Side-chain changes in a minibinder designed against an ester cyclase

The target was an ester cyclase from a Chloroflexota bacterium, possibly one domain of the full protein. Its site comprised a helical stretch, a glycine-rich loop and several strand residues. The binder was a helical protein of 64 residues.

Target sequence: MTSAYRDSVERITKMFSTGDTSTAAAVLAPNYLDHQGLGEPVQGSGGFEDVVAAARRSYDELAVRIVDAVAEGDKIAVRLRWNGRRGGKAVVRETIDLLRLENGKVVEHWGSHLWTSEESAGGAPSQG

Starting binder sequence: SEEEEAARLTKKYLRKIVRLMNKGAPESEINYYKNKLYDALKVLGIKASGDDEELADLFIEVLI

Backbone model:
Amino acid sequence: MTSAYRDSVERITKMFSTGDTSTAAAVLAPNYLDHQGLGEPVQGSGGFEDVVAAARRSYDELAVRIVDAVAEGDKIAVRLRWNGRRGGKAVVRETIDLLRLENGKVVEHWGSHLWTSEESAGGAPSQG
Amino acid sequence: SEEEEAARLTKKYLRKIVRLMNKGAPESEINYYKNKLYDALKVLGIKASGDDEELADLFIEVLI
């Protein structure tokens, strides 16, 4: 299963991991909708850039990778691992994310938090 | 509803704040929108301390 869909998601995770969104318009459709969170969907590659910027400001260090992926039809579901650092402490988070692709570009995203674990003063991550 | 509008404003102001931070906008401008954010959170019954850790938590919960 060649996964052009997986490649698109890897490009997205790399933008989160580096903060470099200069190629966002090549990965995301102009009519991209991000249904994450409350309120109106975030729109377009500009909206995606806001989300990446928010992620980069929420962590001192951040790396995001695909842990698991299942694709069928025009959709890919991924389990993502977010390895971050905040205030000198490790923060590890997993999410489940569904993406819809059209004409080789990501056109929609829905995501859900799975769990968060944060390093405590005693070295043990806390659960979020 | 009032809660739906407050949720919409919360997301709107968080996006504005992150764009201003990314552009290196003056702290006074960022604080103006932080105050707007805190007003919306109050309607939602969310207590706001105003520190940076709280802001990071909101980014994660609402946008990411």

All structures and effects reported here came from a model's computed assessment of the interface, not from measurement.

Initially, binder helix 1 ran from the target's Q36–V42 loop to target D50, A54 and R57. Binder helix 3 and the C-terminus lay against target A54, A55, S58, Y59, W82 and R86. Each step changed the running best, at first the starting design, and was compared with it.

1. M21V with L63F had a strongly negative predicted effect. Binder M21, in helix 1, had rested against target R57, while L63, in helix 3, had grazed target D34, Q36, V42, V51 and A54. The variant could not be placed reliably, leaving it unclear whether the shorter valine or the bulkier phenylalanine was responsible. Both were discarded.

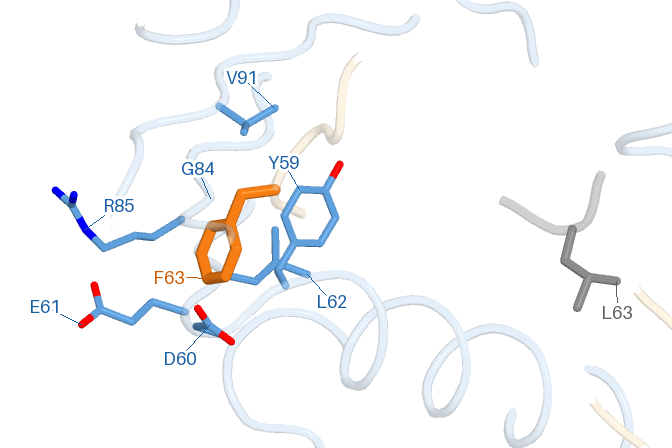
L63F in the variant laid onto the earlier pose, near target Y59, L62 and V91, with the old side chain gray, the new one orange and target residues blue. Throughout, dashed lines are the polar contacts of just the one model drawn; the text goes by what most predictions agree on, which may be fewer bonds.

2. For I60Y, the predicted effect was strongly negative. The helix 3 isoleucine had lain against target S58 and Y59, and with tyrosine the model found no dependable binding arrangement. A large, polar-tipped ring may fit this surface less well than a branched aliphatic group. I60 stayed.

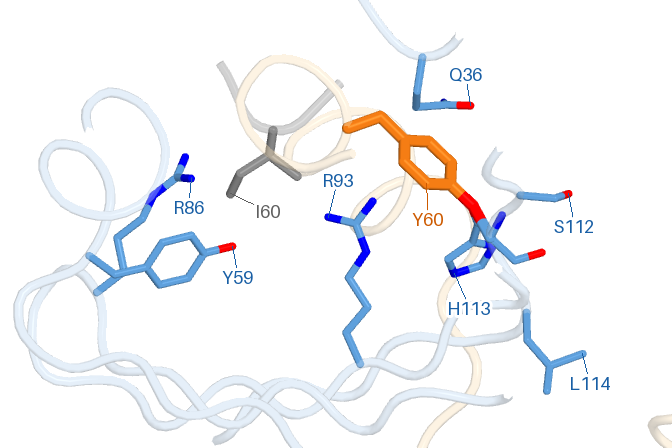
I60Y, with target Y59, R86, R93 and H113.

3. The predicted effect of M21Y was neutral. Tyrosine leaned on target R57 as methionine had, plausibly because either can lie along an arginine side chain. Binder I60 gained contact with target R93, while binder A7 lost target L38. The running best was unchanged.

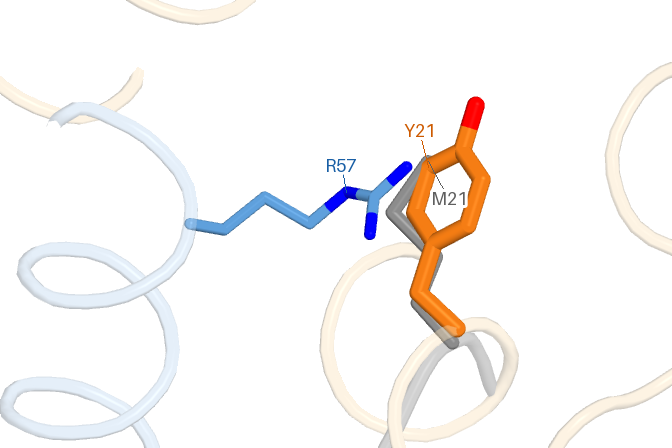
M21Y beside target R57.

4. Combining M21Q and L63Y gave a strongly negative predicted effect. The model could not position the variant with confidence, so the fate of binder residue 21's contact with target R57 was unknown. As in step 1, an aromatic ring at binder position 63 may have crowded a spot that leucine only brushed, but neither step isolated it. The pair was dropped.

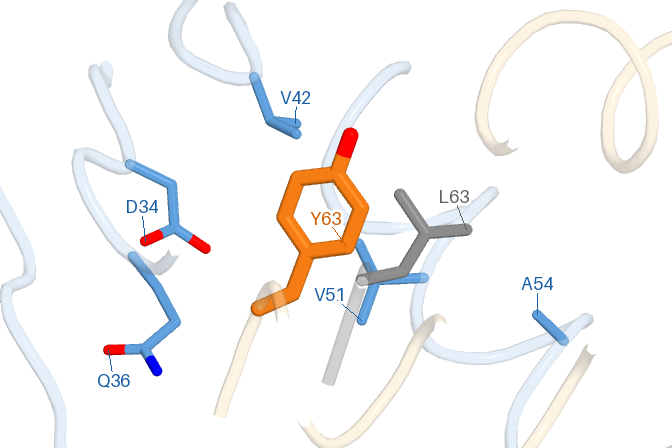
L63Y, with target D34, Q36, V42, V51 and A54.

5. D57N and I64L together produced a strongly negative predicted effect and were not kept. Binder D57, in helix 3, had formed a salt bridge with target R86, and the terminal I64 had touched target A55, W82 and A54. No reliable complex emerged. Asparagine removes the charge needed for that bridge, whereas leucine only reshapes a hydrophobic group, making D57N the likelier cause.

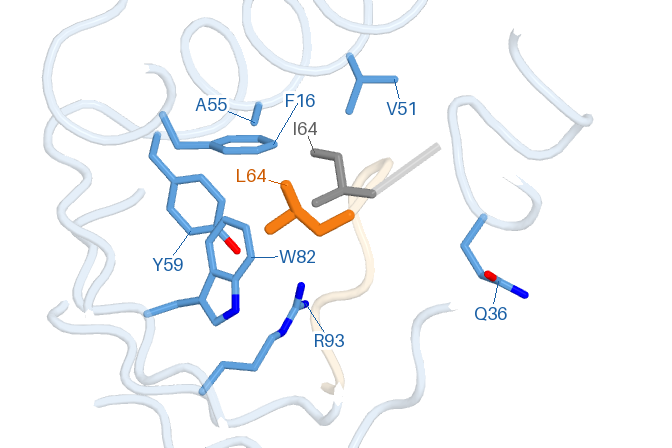
I64L, with target F16, A55 and W82.

6. With A7E, R8M and L63I, the predicted effect was neutral. The binder adopted another orientation. Its residue 7 exchanged contact with target L38 for a salt bridge to target R79, residue 8 left target E40, and I63 lightly met target H35, Q36 and G111. This arrangement offered no predicted advantage and was not pursued.

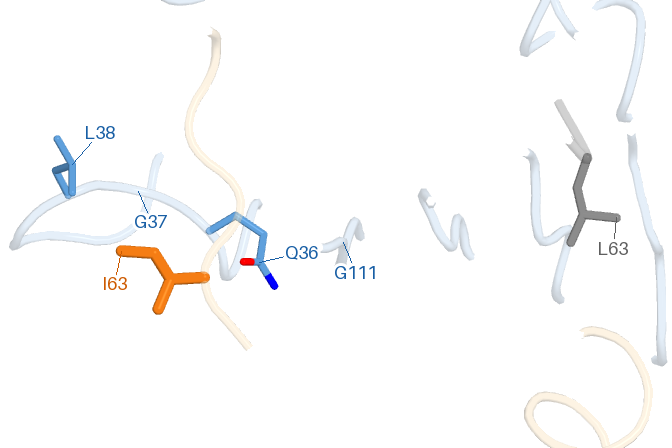
L63I, with the old binder laid onto the new pose, near target Q36, G37, L38 and G111.

7. F59V had a positive predicted effect. Both side chains at this helix 3 position met target A54, but compact valine may have let the helices sit together more comfortably. Binder E53 gained a hydrogen bond from its backbone to target R86, binder R8 and K11 shifted along the target loop, and binder R15 lost its salt bridge to target D50. The variant became the running best.

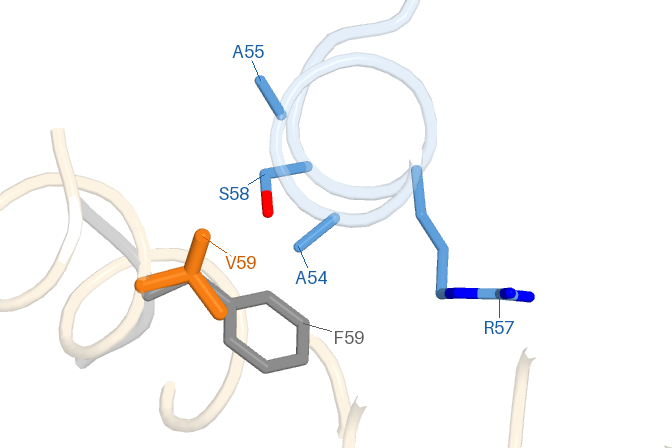
F59V, with target A54, A55, R57 and S58.

8. The predicted effect of R8K with E53Q was negative. At binder position 8, lysine kept target G39 but lost L38. In helix 3, Q53 lost the backbone hydrogen bond to target R86, perhaps because a neutral side chain was less drawn toward the arginine. Binder V18 also left target D50. The changes were not tested separately, and neither was retained.

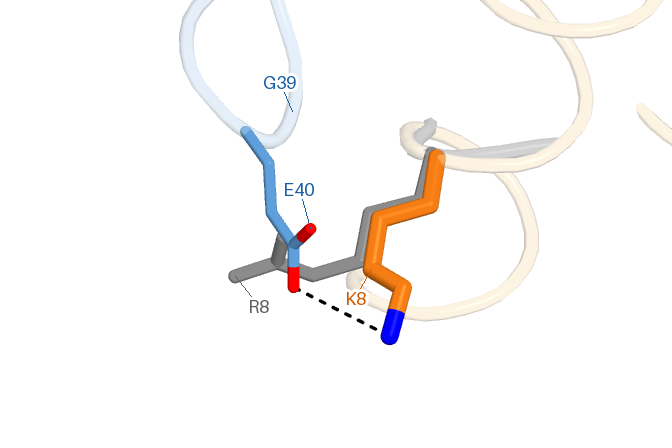
R8K, with the old binder laid onto the new pose, beside target G39 and E40.

9. For K11V plus V18N, both in helix 1, the predicted effect was strongly negative. Binder K11 had hydrogen-bonded to the backbone of target Q36, G37 and E40, which a valine side chain cannot do; V11 merely contacted G37. Binder N18 kept target A54 and added hydrogen bonds to target R57 and the D50 backbone, while binder E53 lost its bond to target R86. Losing the lysine was a plausible but unisolated cause. Both changes were rejected.

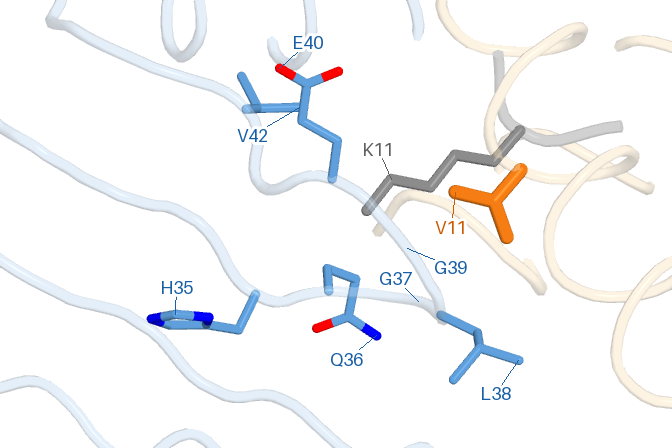
K11V at the target loop containing Q36, G37, G39 and E40.

10. Y38L and K47A brought a strongly negative predicted effect. Neither binder residue, in helix 2 and a loop respectively, had consistently touched the target. The binder now docked differently, with its leucine against target L114 and W115 and its alanine against W115. The less polar surface may have encouraged a poorer alternative arrangement. The running best stood.

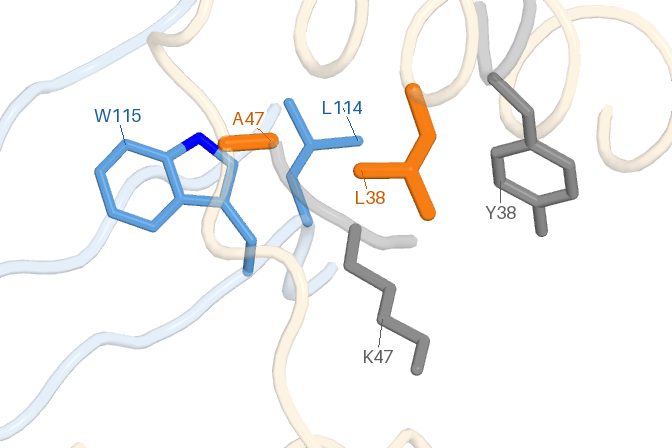
Y38L and K47A, with the old binder laid onto the new pose, near target L114 and W115.

11. Pairing R8P with I64L yielded a positive predicted effect, and both were carried forward. Binder P8 only skimmed target L38 and G39, but L64 kept target A55 and W82 and also reached F16, extending a hydrophobic contact. Binder R19 gained a salt bridge to target D50. Neither change could be credited alone, though leucine's tolerance here cast further suspicion on D57N in step 5.

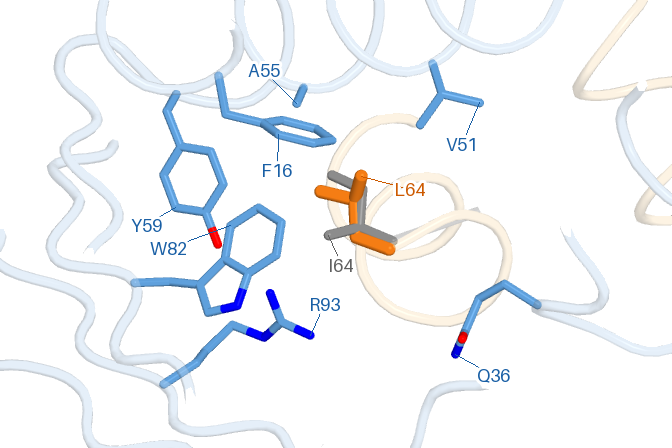
I64L, with target F16, A55, Y59 and W82.

12. The predicted effect was strongly negative for N22D with V59W. The binder moved to a different position. Its N22, in helix 1, had hydrogen-bonded to target D50 and R57, whereas D22 paired with target K75. Binder W59 left target A54 and scarcely reached G111. Tryptophan was probably too large for the space valine had occupied, although it was not tested alone. Both were set aside.

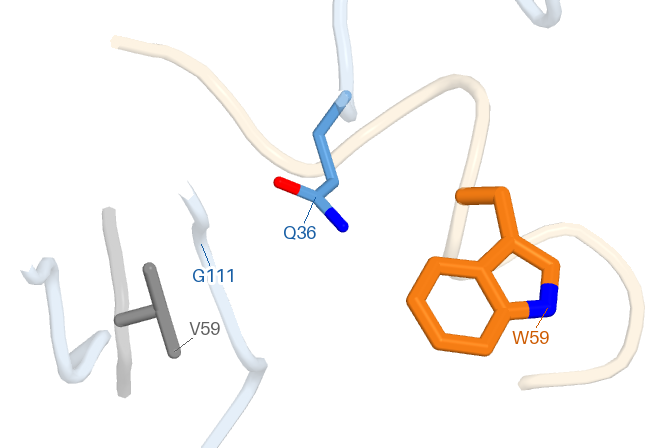
V59W, with the old binder laid onto the new pose, near target Q36 and G111.

13. E3I, P8R and N22D had a negative predicted effect and were not adopted. Binder residue 3 stayed off the target, R8 met target G39 and E40, and D22 replaced asparagine's hydrogen bonds with a salt bridge to target R57. Binder R15 bridged to target D50, but K11 lost its hydrogen bond to target G37 and its contact with G39. That loosening may have mattered, though it could not be traced to one change.

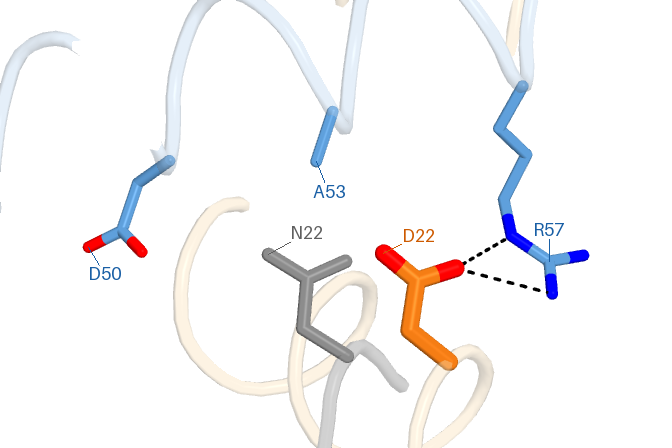
N22D, with target D50, A53 and R57.

14. For N22D with A48F, the predicted effect was positive. Binder D22 gave up the hydrogen bonds to target D50 and R57, remaining only loosely near A53 and R57. Binder loop residue 48 had no lasting target contact before or after. Target S58 exchanged binder I60 for V59 as a neighbor. The contacts did not explain the gain. Both changes entered the running best.

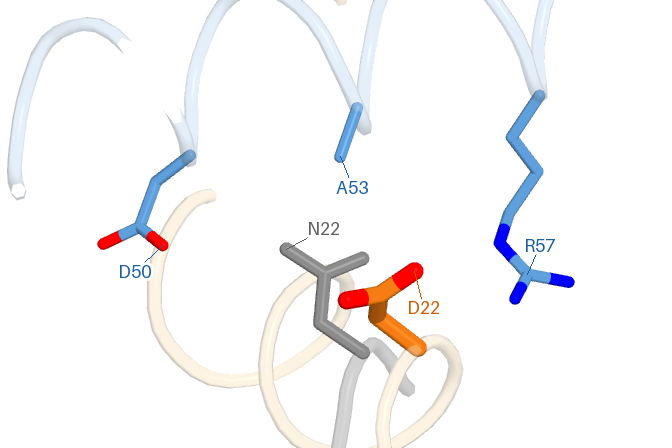
N22D near target D50, A53 and R57.

15. A56E and D57E, in helix 3, together had a strongly negative predicted effect. Binder E56 kept contact with target S58 and added a backbone hydrogen bond to it, and both glutamates formed salt bridges with target R86. Binder M21 lost a backbone hydrogen bond to target R57. The added contacts left the result unexplained, though adjacent long acidic side chains might crowd and repel each other. A56 and D57 stayed.

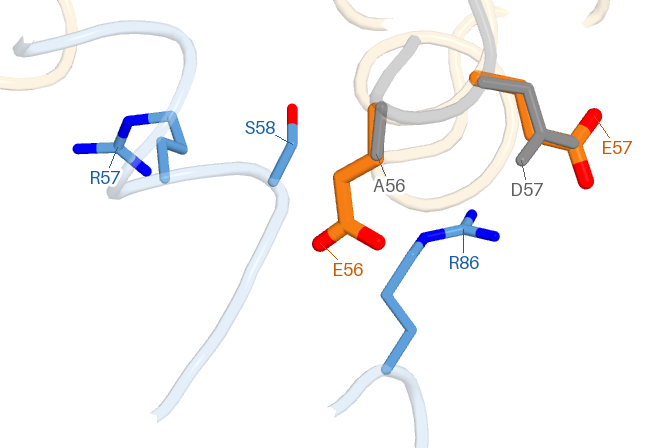
A56E and D57E, with target R57, S58 and R86.

16. The predicted effect of P8R, R15M and L64T was positive. Binder R8 rested on target G39, and M15 kept arginine's contact with target V42, offering it a nonpolar partner. Binder T64 lost target A55 but retained W82 and hydrogen-bonded to R93, which leucine's side chain could not do. Binder E61 gained a backbone hydrogen bond to target H113. All three changes were carried forward, their separate contributions unknown.

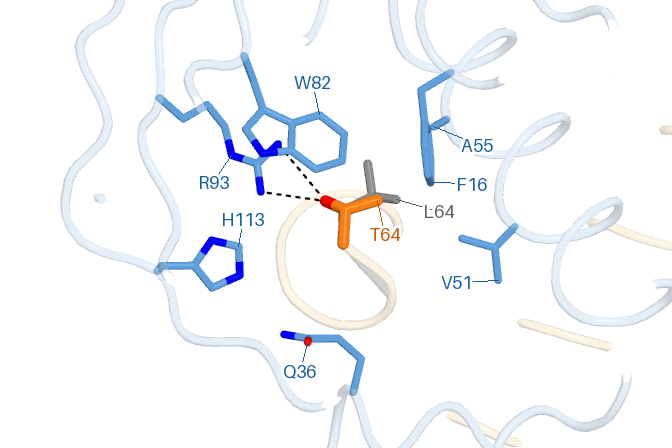
L64T, with target A55, W82, R93 and H113.

17. V59S gave a strongly negative predicted effect. Where binder V59 had sat against target A54, serine only brushed A54 and S58, and binder K11 lost contact with target G39. A smaller, polar side chain presumably covered the alanine's methyl group poorly. Valine was kept.

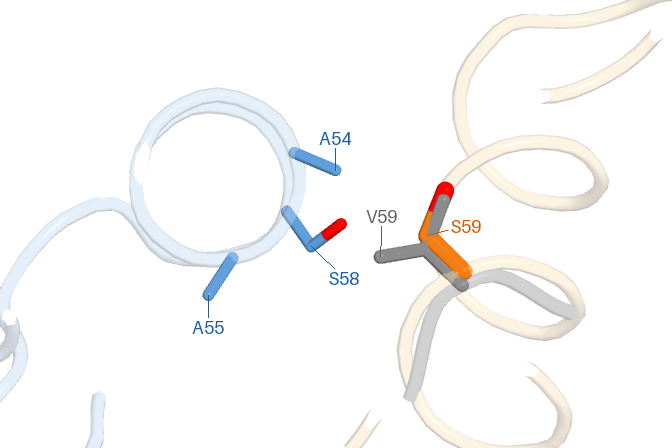
V59S, with target A54, A55 and S58.

18. With V62A, the predicted effect was negative. Both side chains at this helix 3 position only grazed target Q36 and G37, while binder R8 moved from target G39 to E40. These contacts explained little; valine may have helped support the binder's own fold. V62 remained.

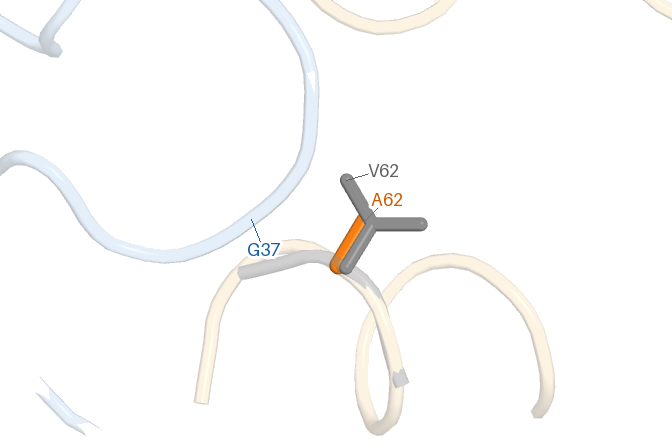
V62A near target G37.

19. V59H had a strongly negative predicted effect and was discarded. Histidine still met target A54, but binder K11 lost target G39 and binder I60 lost target R86. Alongside the phenylalanine, tryptophan and serine variants, this suggested that the position needed a side chain both compact and nonpolar.

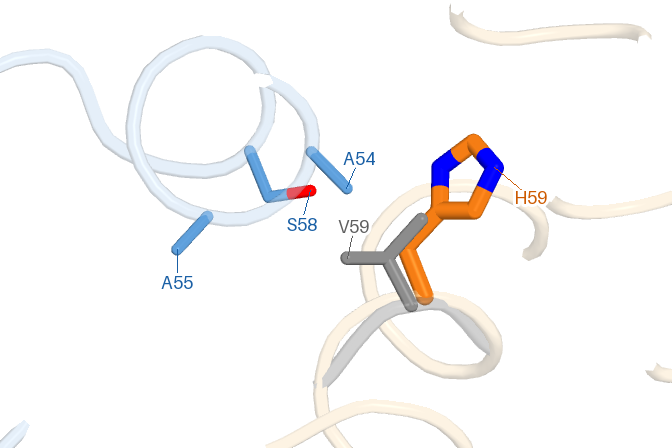
V59H, with target A54, A55 and S58.

The overall best was the design from step 16, with a confidently modelled interface and a large predicted improvement over the start. Its net changes were R15M, N22D, A48F, F59V and I64T.

Final binder sequence: SEEEEAARLTKKYLMKIVRLMDKGAPESEINYYKNKLYDALKVLGIKFSGDDEELADLVIEVLT

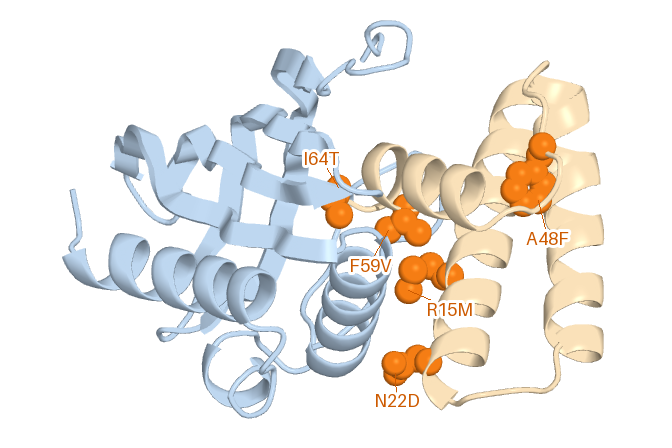
The final complex, with the target pale blue, the binder pale orange and side chains that differ from the start as orange spheres.

The predictions favored a binder with compact hydrophobic groups against the target's helix: valine at 59 on target A54 and isoleucine at 60 on target S58 and Y59, the choices best supported by single changes. Binder V18 also covered A54, and methionine or tyrosine at 21 suited target R57. At the target loop, the favored design used K11 to hydrogen-bond to the Q36 and E40 backbone and M15 to cover V42. Its charged pairs joined binder R19, D22 and D57 to target D50, R57 and R86, respectively, while binder T64 combined contact with target W82 and a hydrogen bond to R93. Support for these choices came from combined changes or modelled contacts alone.

The predictions disfavored rings or serine at binder position 59, tyrosine at 60 and alanine at 62. Less certainly, they argued against aromatics at 63, replacing K11 or D57, neutralizing E53, and making binder positions 38 and 47 less polar. Extra salt bridges did not by themselves bring a better prediction.